Engineer: The target is the flagellar motor switch protein FliN.

Target sequence: MQAPTRSPSSSSPSSSPESVMSQINAVDVEISVVLGRSVLPMAQLLKMGRGAVIPLNATESDEVWILANNHPIARGEISISDDRIAITVTRPADVYDYMAGSA

Starting nanobody, numbered sequentially rather than by an antibody scheme: QVQLQESGGGLVQAGGSLRLSCAASGNISSNTAMGWYRQAPGKEREFVAGIYSGRTGYADSVKGRFTISRDNAKNTVYLQMNSLKPEDTAVYYCAAVVFRTLDDYWGQGTQVTVSS

Backbone model:
């Protein structure tokens, strides 16, 4: 019976929980907001100029969708304060509520 | 762009089972939700079942009887319908939702008729 013991020359860094958390905390995430969409006849689009209004399929009271790397993560409300647009997170994304009632 | 084609509908006796299939053409990404809706004559279209990122959701009227599943290798979504009732009679539509654009895609529908 042999006890194979090799003392490893361990100069390689091993992943520790703190090292993994530090790497995750450095990752950037792209946040996108979807307000709505509109379907227009091509003839109407071709006539558009400065000042044209494109109505969306959402109302002022509807929550927007907040996406992280194109995945829905939350709902939000648009606010305008002075010269800034901001999105306030209101609740987690519920894909099935969208499918059940909003489509 | 996504195109959807349903199949598997037909006539079945109450208590029976059917499996609907929805084949999607084009690139289905992980941010695409898919589901089934139905519309009975004279009624509004209603949600039946949805699947997104491996998680599922069901209308109360079908919980426990219907199961939605997805085969990503075949770009196909299934609806297993068990213990069918006459009130399940409807045209069943497959749908896909792309959340980046809020685009909804719909199939042409497949008829399910449950006779007593």
């Amino acid at each position: 019976m042999q006890a194979p013991t090799r003392s490893p020359s361990s100069s390689s860094p091993s992943s520790s929980p703190e090292s993994v958390m530090s790497q995750i905390n450095a990752v950037d995430v792209e946040i996108s907001v979807v307000l709505g969409r509109s379907v227009l006849p091509m003839a109407q689009l071709l006539k558009m100029g400065r000042g044209a209004v494109i109505p969306l399929n959402a109302t002022e009271s509807d929550e927007v969708w907040i996406l992280a790397n194109n995945h829905p993560i939350a709902r939000g409300e648009i606010s305008i304060s002075d010269d800034r647009i901001a999105i306030t997170v209101t609740r987690p994304a519920d894909v099935y509520d969208y499918m059940a009632g909003s489509a | 762009q996504v195109q959807l084609q349903e199949s598997g509908g037909g006539l079945v006796q109450a208590g029976g089972s059917l499996r609907l299939s929805c084949a999607a053409s084009g690139n289905i990404s992980s941010n695409t939700a898919m589901g089934w809706y139905r519309q009975a004559p004279g009624k509004e279209r209603e949600f039946v079942a949805g699947i997104y990122s491996g998680r599922t959701g069901y209308a109360d009227s079908v919980k426990g009887r219907f199961t939605i599943s997805r085969d990503n290798a075949k770009n196909t979504v299934y609806l297993q319908m068990n213990s069918l009732k006459p009130e399940d009679t409807a045209v069943y539509y497959c749908a896909a939702v792309v959340f980046r654009t809020l685009d909804d895609y719909w199939g042409q529908g497949t008829q399910v008729t449950v006779s007593s």

All structures and effects on binding here come from a prediction model, so they are presumably sensible guesses, but none is a measurement.

The first step changes the binder's Asn31 to Thr in CDR1, with Arg100 to Thr and Thr101 to Ile in CDR3. What happens?

Analyst: The variant is a poorer predicted binder, so the starting design remains the incumbent. Originally, Asn31 hydrogen-bonds to the backbone of target Asn70 and rests against target His71, Arg100 leans on target Asn70, and Thr101 grazes target Arg37. The variant cannot be placed reliably, so its contacts cannot tell us which replacement is responsible.

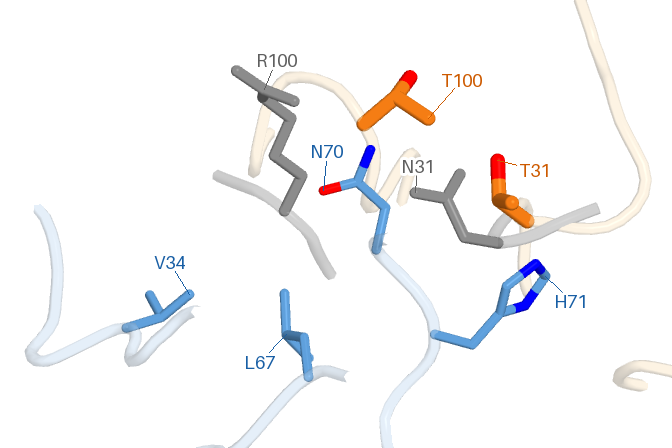
Arg100 to Thr and Asn31 to Thr are overlaid on the earlier pose, with old side chains gray, new ones orange, and target Val34, Leu67, Asn70 and His71 blue. Only one of the repeated predictions is pictured each time, with dashes for its possible hydrogen bonds; a bond that most other predictions lack is treated as absent in the text.

Engineer: What about Ser30 to Thr in CDR1 and Ile51 to Leu in CDR2?

Analyst: The pair is predicted to be harmless but no improvement, and the incumbent stays. Ser30's hydrogen bond to target His71 fades to a light touch, while binder Asn31 gains packing against target Asn70. Either side chain at position 51 only brushes target Tyr96. The Ser30 bond therefore seems dispensable.

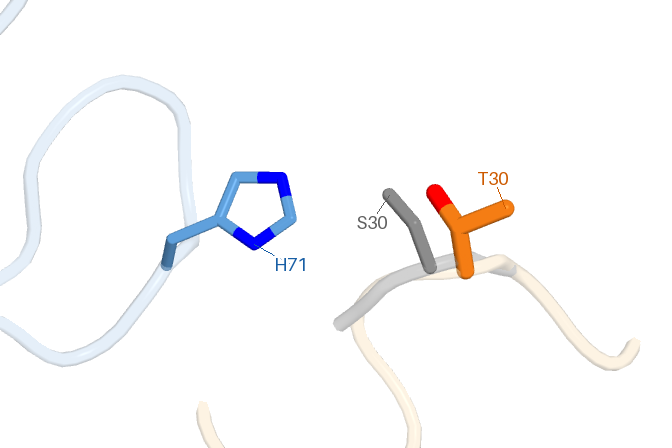
Ser30 to Thr is shown beside target His71.

Engineer: And Arg55 to Gly with Gly57 to Lys, both in CDR2?

Analyst: This gives a better predicted binder, which becomes the incumbent. Position 55 bonds to target Tyr96 through its backbone, so glycine keeps that hydrogen bond. Lys57 lies against the same tyrosine, which Gly57 hardly reached, and lysine's long hydrocarbon stem plausibly suits the ring. Binder Tyr52 also gains packing there, as does Asn31 against target Asn70. Neither replacement can take sole credit.

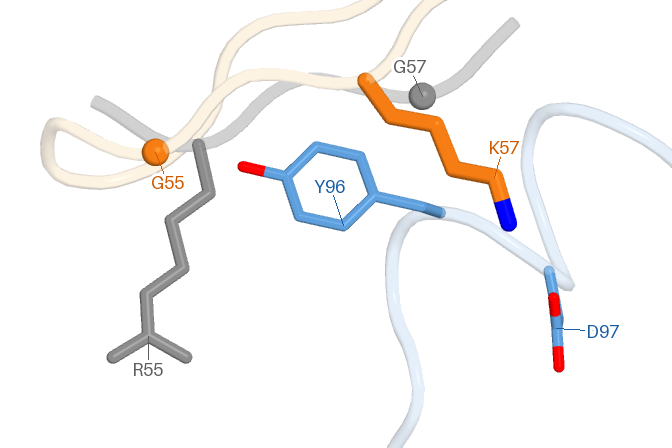
Arg55 to Gly and Gly57 to Lys appear with target Tyr96 and Asp97.

Engineer: Next come Asn31 to Thr, Arg100 to Thr and, in CDR2, Ser53 to Asp.

Analyst: Together they are predicted to be helpful, and all are carried forward. Thr31 gives up the hydrogen bond but stays against target Asn70 and His71. Asp53 meets target His71, whereas Ser53 had no lasting contact, and Thr100 reaches target Leu67 as well as Asn70. Both threonines were in the unsuccessful first step, so the accompanying residues appear to matter.

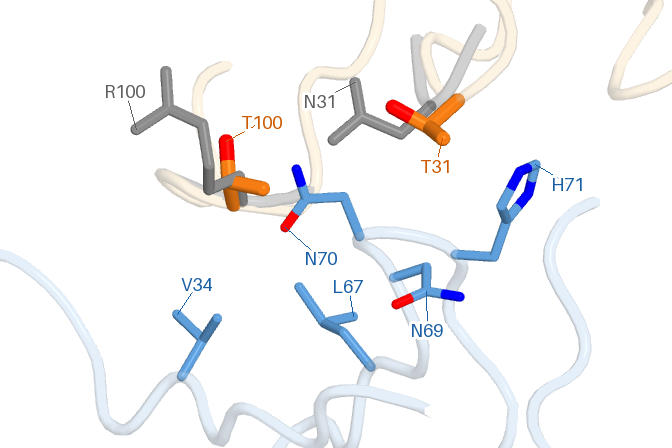
Asn31 to Thr and Arg100 to Thr are drawn near target Leu67, Asn70 and His71.

Engineer: How does Ser30 to Tyr fare alongside Thr56 to Trp in CDR2?

Analyst: It makes a much poorer predicted binder and is dropped. In the incumbent, Ser30 skims target His71 and the backbone of Thr56 hydrogen-bonds to target Tyr96. No dependable arrangement emerges for the variant. Large rings may crowd these sites, but that is an inference.

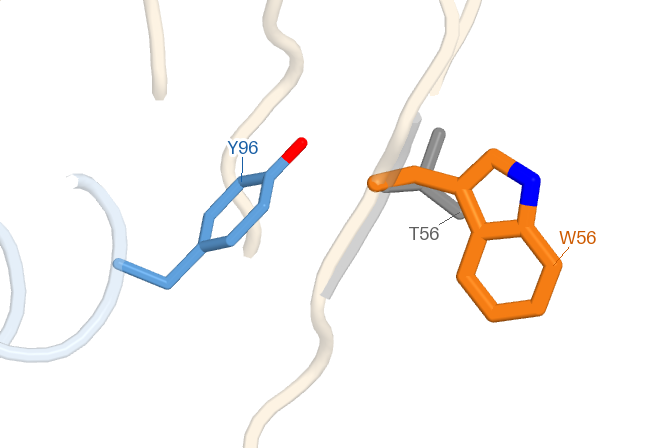
Thr56 to Trp is superimposed on the earlier pose beside target Tyr96.

Engineer: What follows from Tyr52 to His in CDR2 and Thr101 to Val?

Analyst: They are predicted to be very harmful, leaving the incumbent in place. Tyr52 hydrogen-bonds to target His71, nestles against target Pro72, Val95 and Tyr96, and bonds to that tyrosine through its backbone. Thr101 has only marginal contact with target Arg37. The variant's position is uncertain, but the likelier cause is that the smaller histidine cannot bridge the target's strand and helix as tyrosine does.

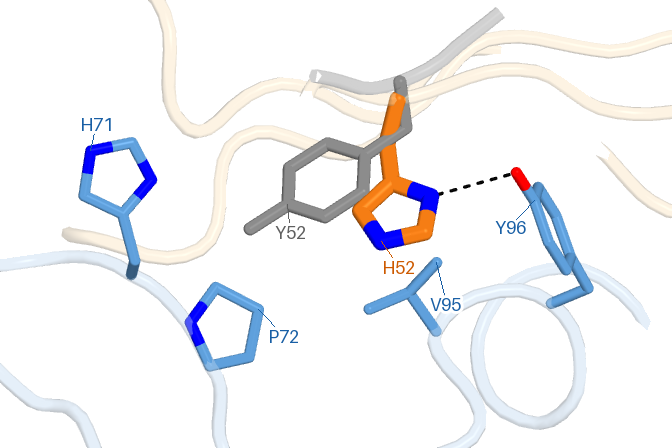
Tyr52 to His is shown among target His71, Pro72, Val95 and Tyr96.

Engineer: And Ser29 to Asp in CDR1, paired with Thr101 to Ile?

Analyst: The result is a better predicted binder and the new incumbent. Neither residue at position 29 contacts the target steadily, and Ile101 grazes target Arg37 just as threonine did. The contacts do not explain this gain.

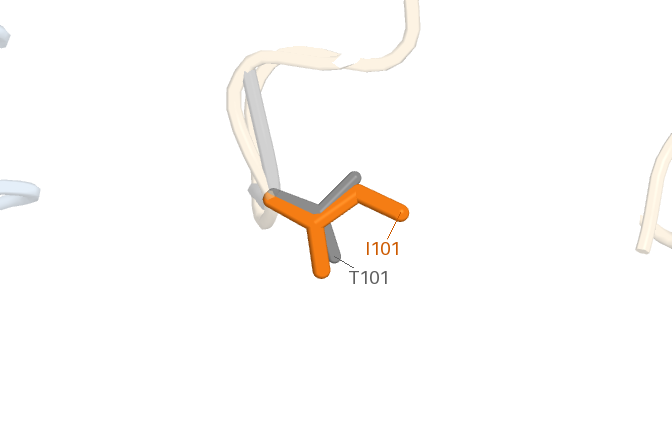
Thr101 to Ile is shown with no target residue near enough to draw.

Engineer: Now take Thr31 to Ile, Gly55 to Glu and, in CDR3, Leu102 to Pro.

Analyst: That combination is predicted to be strongly harmful and is discarded. Beforehand, Thr31 sits against target Asn70 and His71, Gly55 makes its backbone bond to target Tyr96, and Leu102 covers target Val34 and Trp65. Afterwards there is no trustworthy placement. Proline could shrink that hydrophobic cover and distort the loop, though the other replacements may contribute.

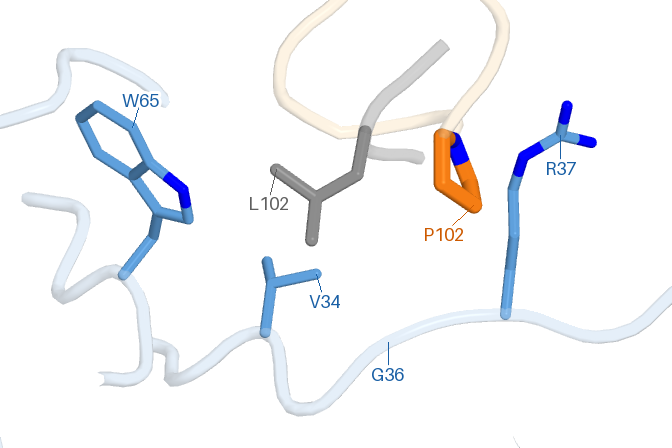
Leu102 to Pro is laid onto the earlier pose near target Val34, Gly36, Arg37 and Trp65.

Engineer: What if Thr31 to Ile comes with Thr100 to Pro and Asp104 to Phe in CDR3?

Analyst: This is a far poorer predicted binder, so the incumbent holds. Ile31 loses steady contact with target Asn70 and His71. Where Thr100 rested on target Asn70, proline only skims it and target Val34 and Leu67. Phe104 trades a hydrogen bond to target Tyr98 for packing. Binder Val97 and Leu102 gain contacts on the target helix, but Tyr52 leaves target Pro72, suggesting that gains on the helix do not repay losses around target Asn70 to Pro72.

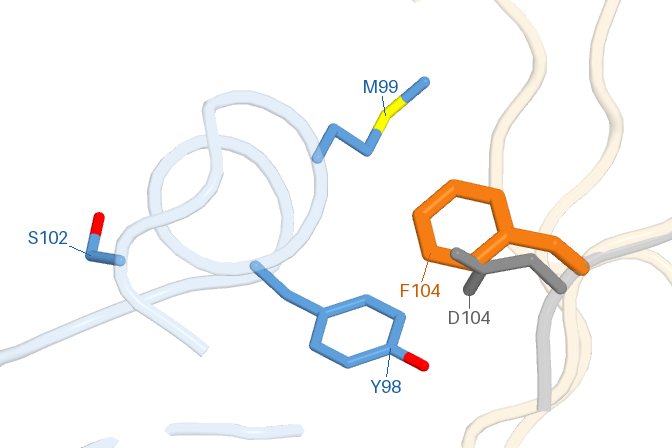
Asp104 to Phe appears beside target Tyr98, Met99 and Ser102.

Engineer: How about Phe99 to Met and Leu102 to Asp, both in CDR3?

Analyst: They are predicted to be very harmful, and neither is kept. Phe99 fits among target Trp65, Pro72, Val95 and Tyr98, with Leu102 against target Val34 and Trp65. The variant has no convincing fit. Removing a ring and bringing a charge to this largely nonpolar surface are both plausible causes.

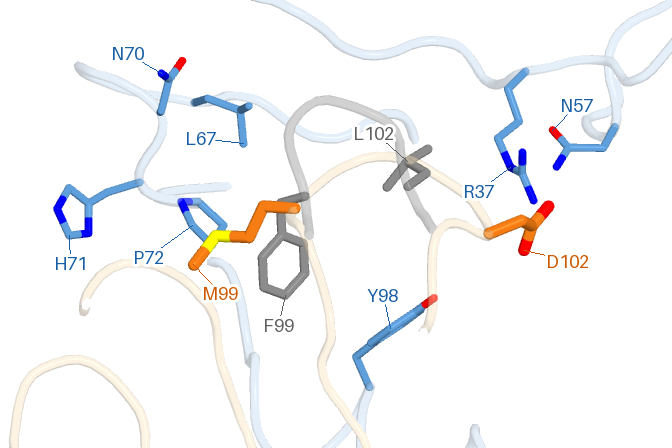
Phe99 to Met and Leu102 to Asp are overlaid on the earlier pose, with target residues including Arg37, Leu67, Pro72 and Tyr98.

Engineer: Further along CDR3, what do Asp103 to Tyr and Asp104 to Ile do?

Analyst: The pair is predicted to be helpful and joins the incumbent. Tyr103 stays against target Arg37 without the aspartate's salt bridge. Ile104 loses the hydrogen bond to target Tyr98 and lightly touches it and target Ser102. Meanwhile, binder Val97 gains contact with target Met99, and Thr100 regains target Leu67. Better packing nearby, or fewer charges to strip of water, may outweigh the lost polar bonds.

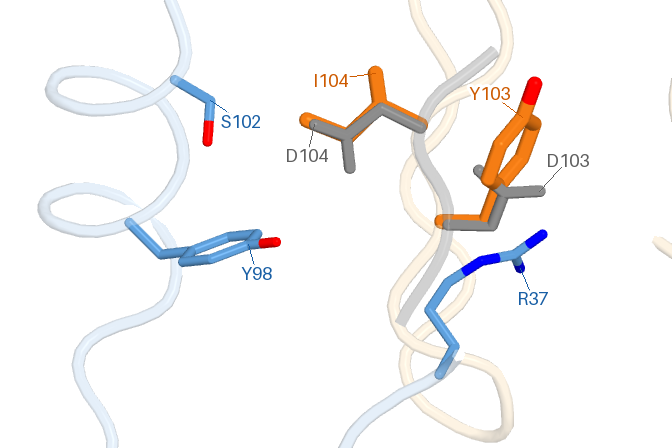
Asp103 to Tyr and Asp104 to Ile are shown with target Arg37, Tyr98 and Ser102.

Engineer: And Thr31 to Ala with Tyr103 to Asp?

Analyst: That yields a poorer predicted binder, so Thr31 and Tyr103 stay. Ala31 still meets target Asn70 and His71, Asp103 restores the salt bridge to target Arg37, and binder Ser30 recovers its bond to target His71. These contacts do not account for the decline, but they show that extra polar bonds need not improve a prediction.

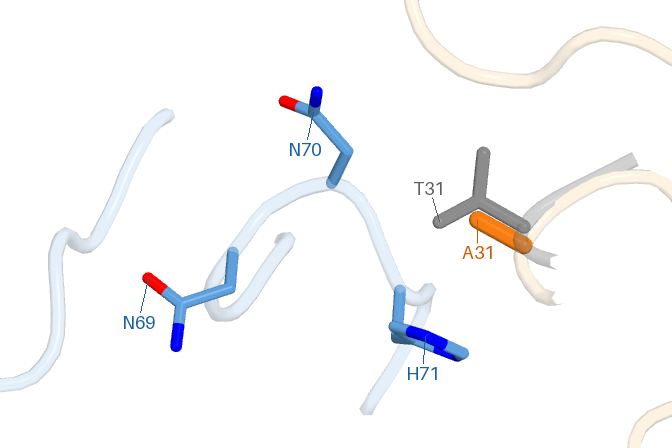
Thr31 to Ala is drawn beside target Asn69, Asn70 and His71.

Engineer: What comes of Gly35 to Tyr in CDR1 and Gly50 to Ile in CDR2?

Analyst: This step is predicted to be severely harmful and is set aside. Both glycines lie just within reach of target Met99, and Gly50 also of target Tyr96. The variant cannot be positioned with confidence. Having no side chains here may be what leaves room for the target helix.

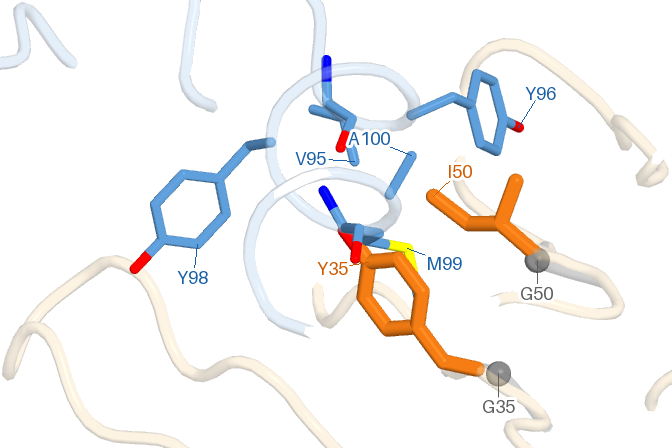
Gly35 to Tyr and Gly50 to Ile are superimposed on the earlier pose near target Tyr96, Met99 and their neighbours.

Engineer: Then there is Thr31 to Ile with Gly55 to Asn.

Analyst: The variant is a poorer predicted binder, and the incumbent stands. Asn55 preserves the backbone bond to target Tyr96, but Ile31 again disengages from target Asn70 and His71. Binder Leu102 and Tyr103 gain contacts with target Tyr98, while Phe47 loses target Ala100, Thr56 its bond to target Tyr96, and Thr100 target Leu67. Every variant with Ile31 has fared worse, hinting that it is too bulky, although it never comes alone.

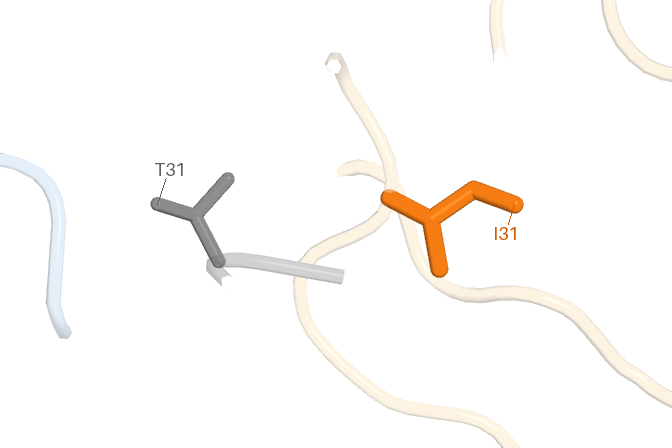
Thr31 to Ile is shown with the old binder laid onto the new pose and no target residue close enough to draw.

Engineer: What about Val97 to Ile in CDR3, with Thr100 to Pro?

Analyst: They are predicted to be highly harmful and are not retained. Ile97 keeps valine's contacts with target Tyr98 and Met99, while Pro100 holds target Asn70 but loses Leu67. Binder Leu102 gains contacts with target Tyr98, yet Thr31 leaves target Asn70, and Tyr52 loses its bond to target His71 and its packing against Pro72. Both Pro100 variants separate Tyr52 from target Pro72, so proline may shift how the binder sits.

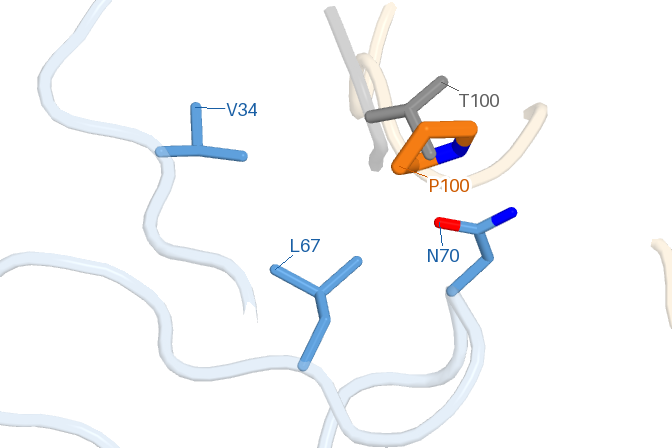
Thr100 to Pro appears with target Val34, Leu67 and Asn70.

Engineer: How do Phe99 to Met and Ile104 to Trp compare with the incumbent?

Analyst: They make a poorer predicted binder, so nothing changes. Met99 reaches the same target residues as phenylalanine. Trp104 engages more than isoleucine did, hydrogen-bonding to target Tyr98 and lying against it, Met99 and Ser102. Binder Ser30, Ala33 and Leu102 also gain contacts, but Val97 loses target Tyr98 and Met99. Tryptophan may displace that valine, or methionine may fill its site less well than a ring.

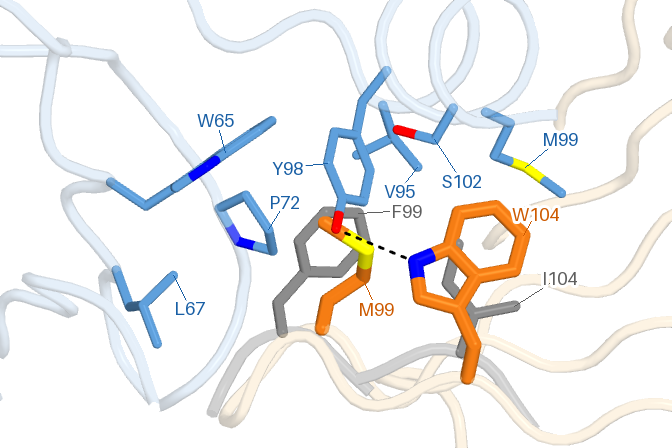
Phe99 to Met and Ile104 to Trp are shown with target Trp65, Pro72, Val95, Tyr98, Met99 and Ser102.

Engineer: And Gly35 to Glu with Phe99 to Tyr?

Analyst: Predicted to be very harmful, this pair is rejected. Gly35 borders target Met99 and Phe99 occupies the patch around target Trp65 and Pro72, but the variant's contacts are too uncertain to read. Each replacement adds size and polarity beside nonpolar residues, so either could be responsible.

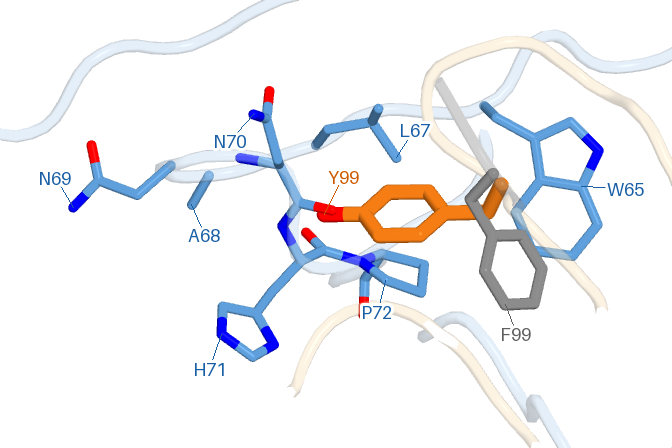
Phe99 to Tyr is overlaid on the earlier pose near target residues including Trp65, Leu67, His71 and Pro72.

Engineer: What happens with Ile51 to Leu, Tyr52 to Leu and Ile104 to Glu?

Analyst: The outcome is a much poorer predicted binder, and the incumbent remains. No reliable complex emerges. Ile51 only brushed target Tyr96, and leucine there was tolerated earlier. Ile104 had slight contact with target Tyr98 and Ser102. Suspicion falls mainly on Leu52, which lacks both the ring and the hydroxyl that tyrosine offers around target His71 and Pro72, though Glu104 may share the blame.

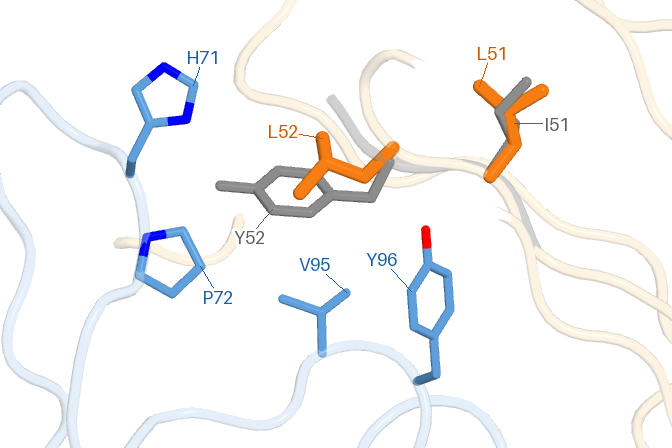
Tyr52 to Leu and Ile51 to Leu are laid onto the earlier pose beside target His71, Pro72, Val95 and Tyr96.

Engineer: Which design is best overall?

Analyst: The incumbent, a far better predicted binder than the start, with a confidently modelled interface. It carries Ser29 to Asp, Asn31 to Thr, Ser53 to Asp, Arg55 to Gly, Gly57 to Lys, Arg100 to Thr, Thr101 to Ile, Asp103 to Tyr and Asp104 to Ile.

Final sequence: QVQLQESGGGLVQAGGSLRLSCAASGNIDSTTAMGWYRQAPGKEREFVAGIYDGGTKYADSVKGRFTISRDNAKNTVYLQMNSLKPEDTAVYYCAAVVFTILYIYWGQGTQVTVSS

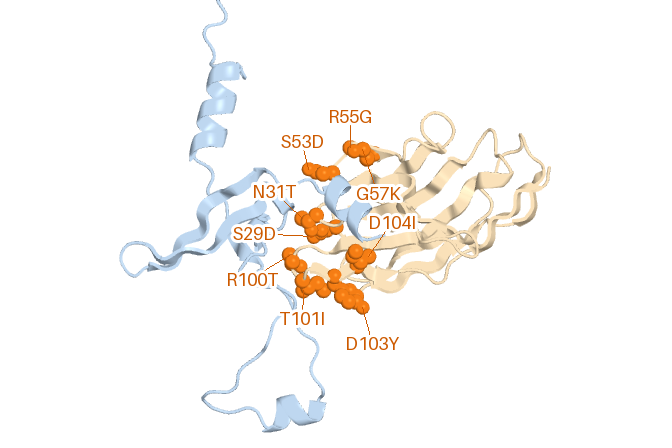
The whole final complex shows the target in pale blue and the binder in pale orange, with side chains that differ from the start as orange spheres.

Engineer: So what does this target want from a binder?

Analyst: The predictions favor an aromatic core, with binder Tyr52 spanning target His71, Pro72, Val95 and Tyr96, and Phe99 among target Trp65, Pro72, Val95 and Tyr98. The target helix is held by the binder's framework Tyr37 and Phe47 and by Val97 around target Met99, and by Lys57 and backbone bonds from positions 55 and 56 at target Tyr96.

Around that core, they favor compact threonines at binder positions 31 and 100 against target Asn70, and a hydrophobic Leu102 over target Val34 and Trp65. Target Arg37 takes a backbone hydrogen bond from Ile101 and packing from Tyr103, with no salt bridge required.

They disfavor designs that replace either core aromatic, enlarge binder Gly35 or Gly50, or put large rings at 30 and 56, isoleucine at 31, proline at 100, or proline or aspartate at 102. Because the replacements all come in groups, these preferences at single positions remain inferences.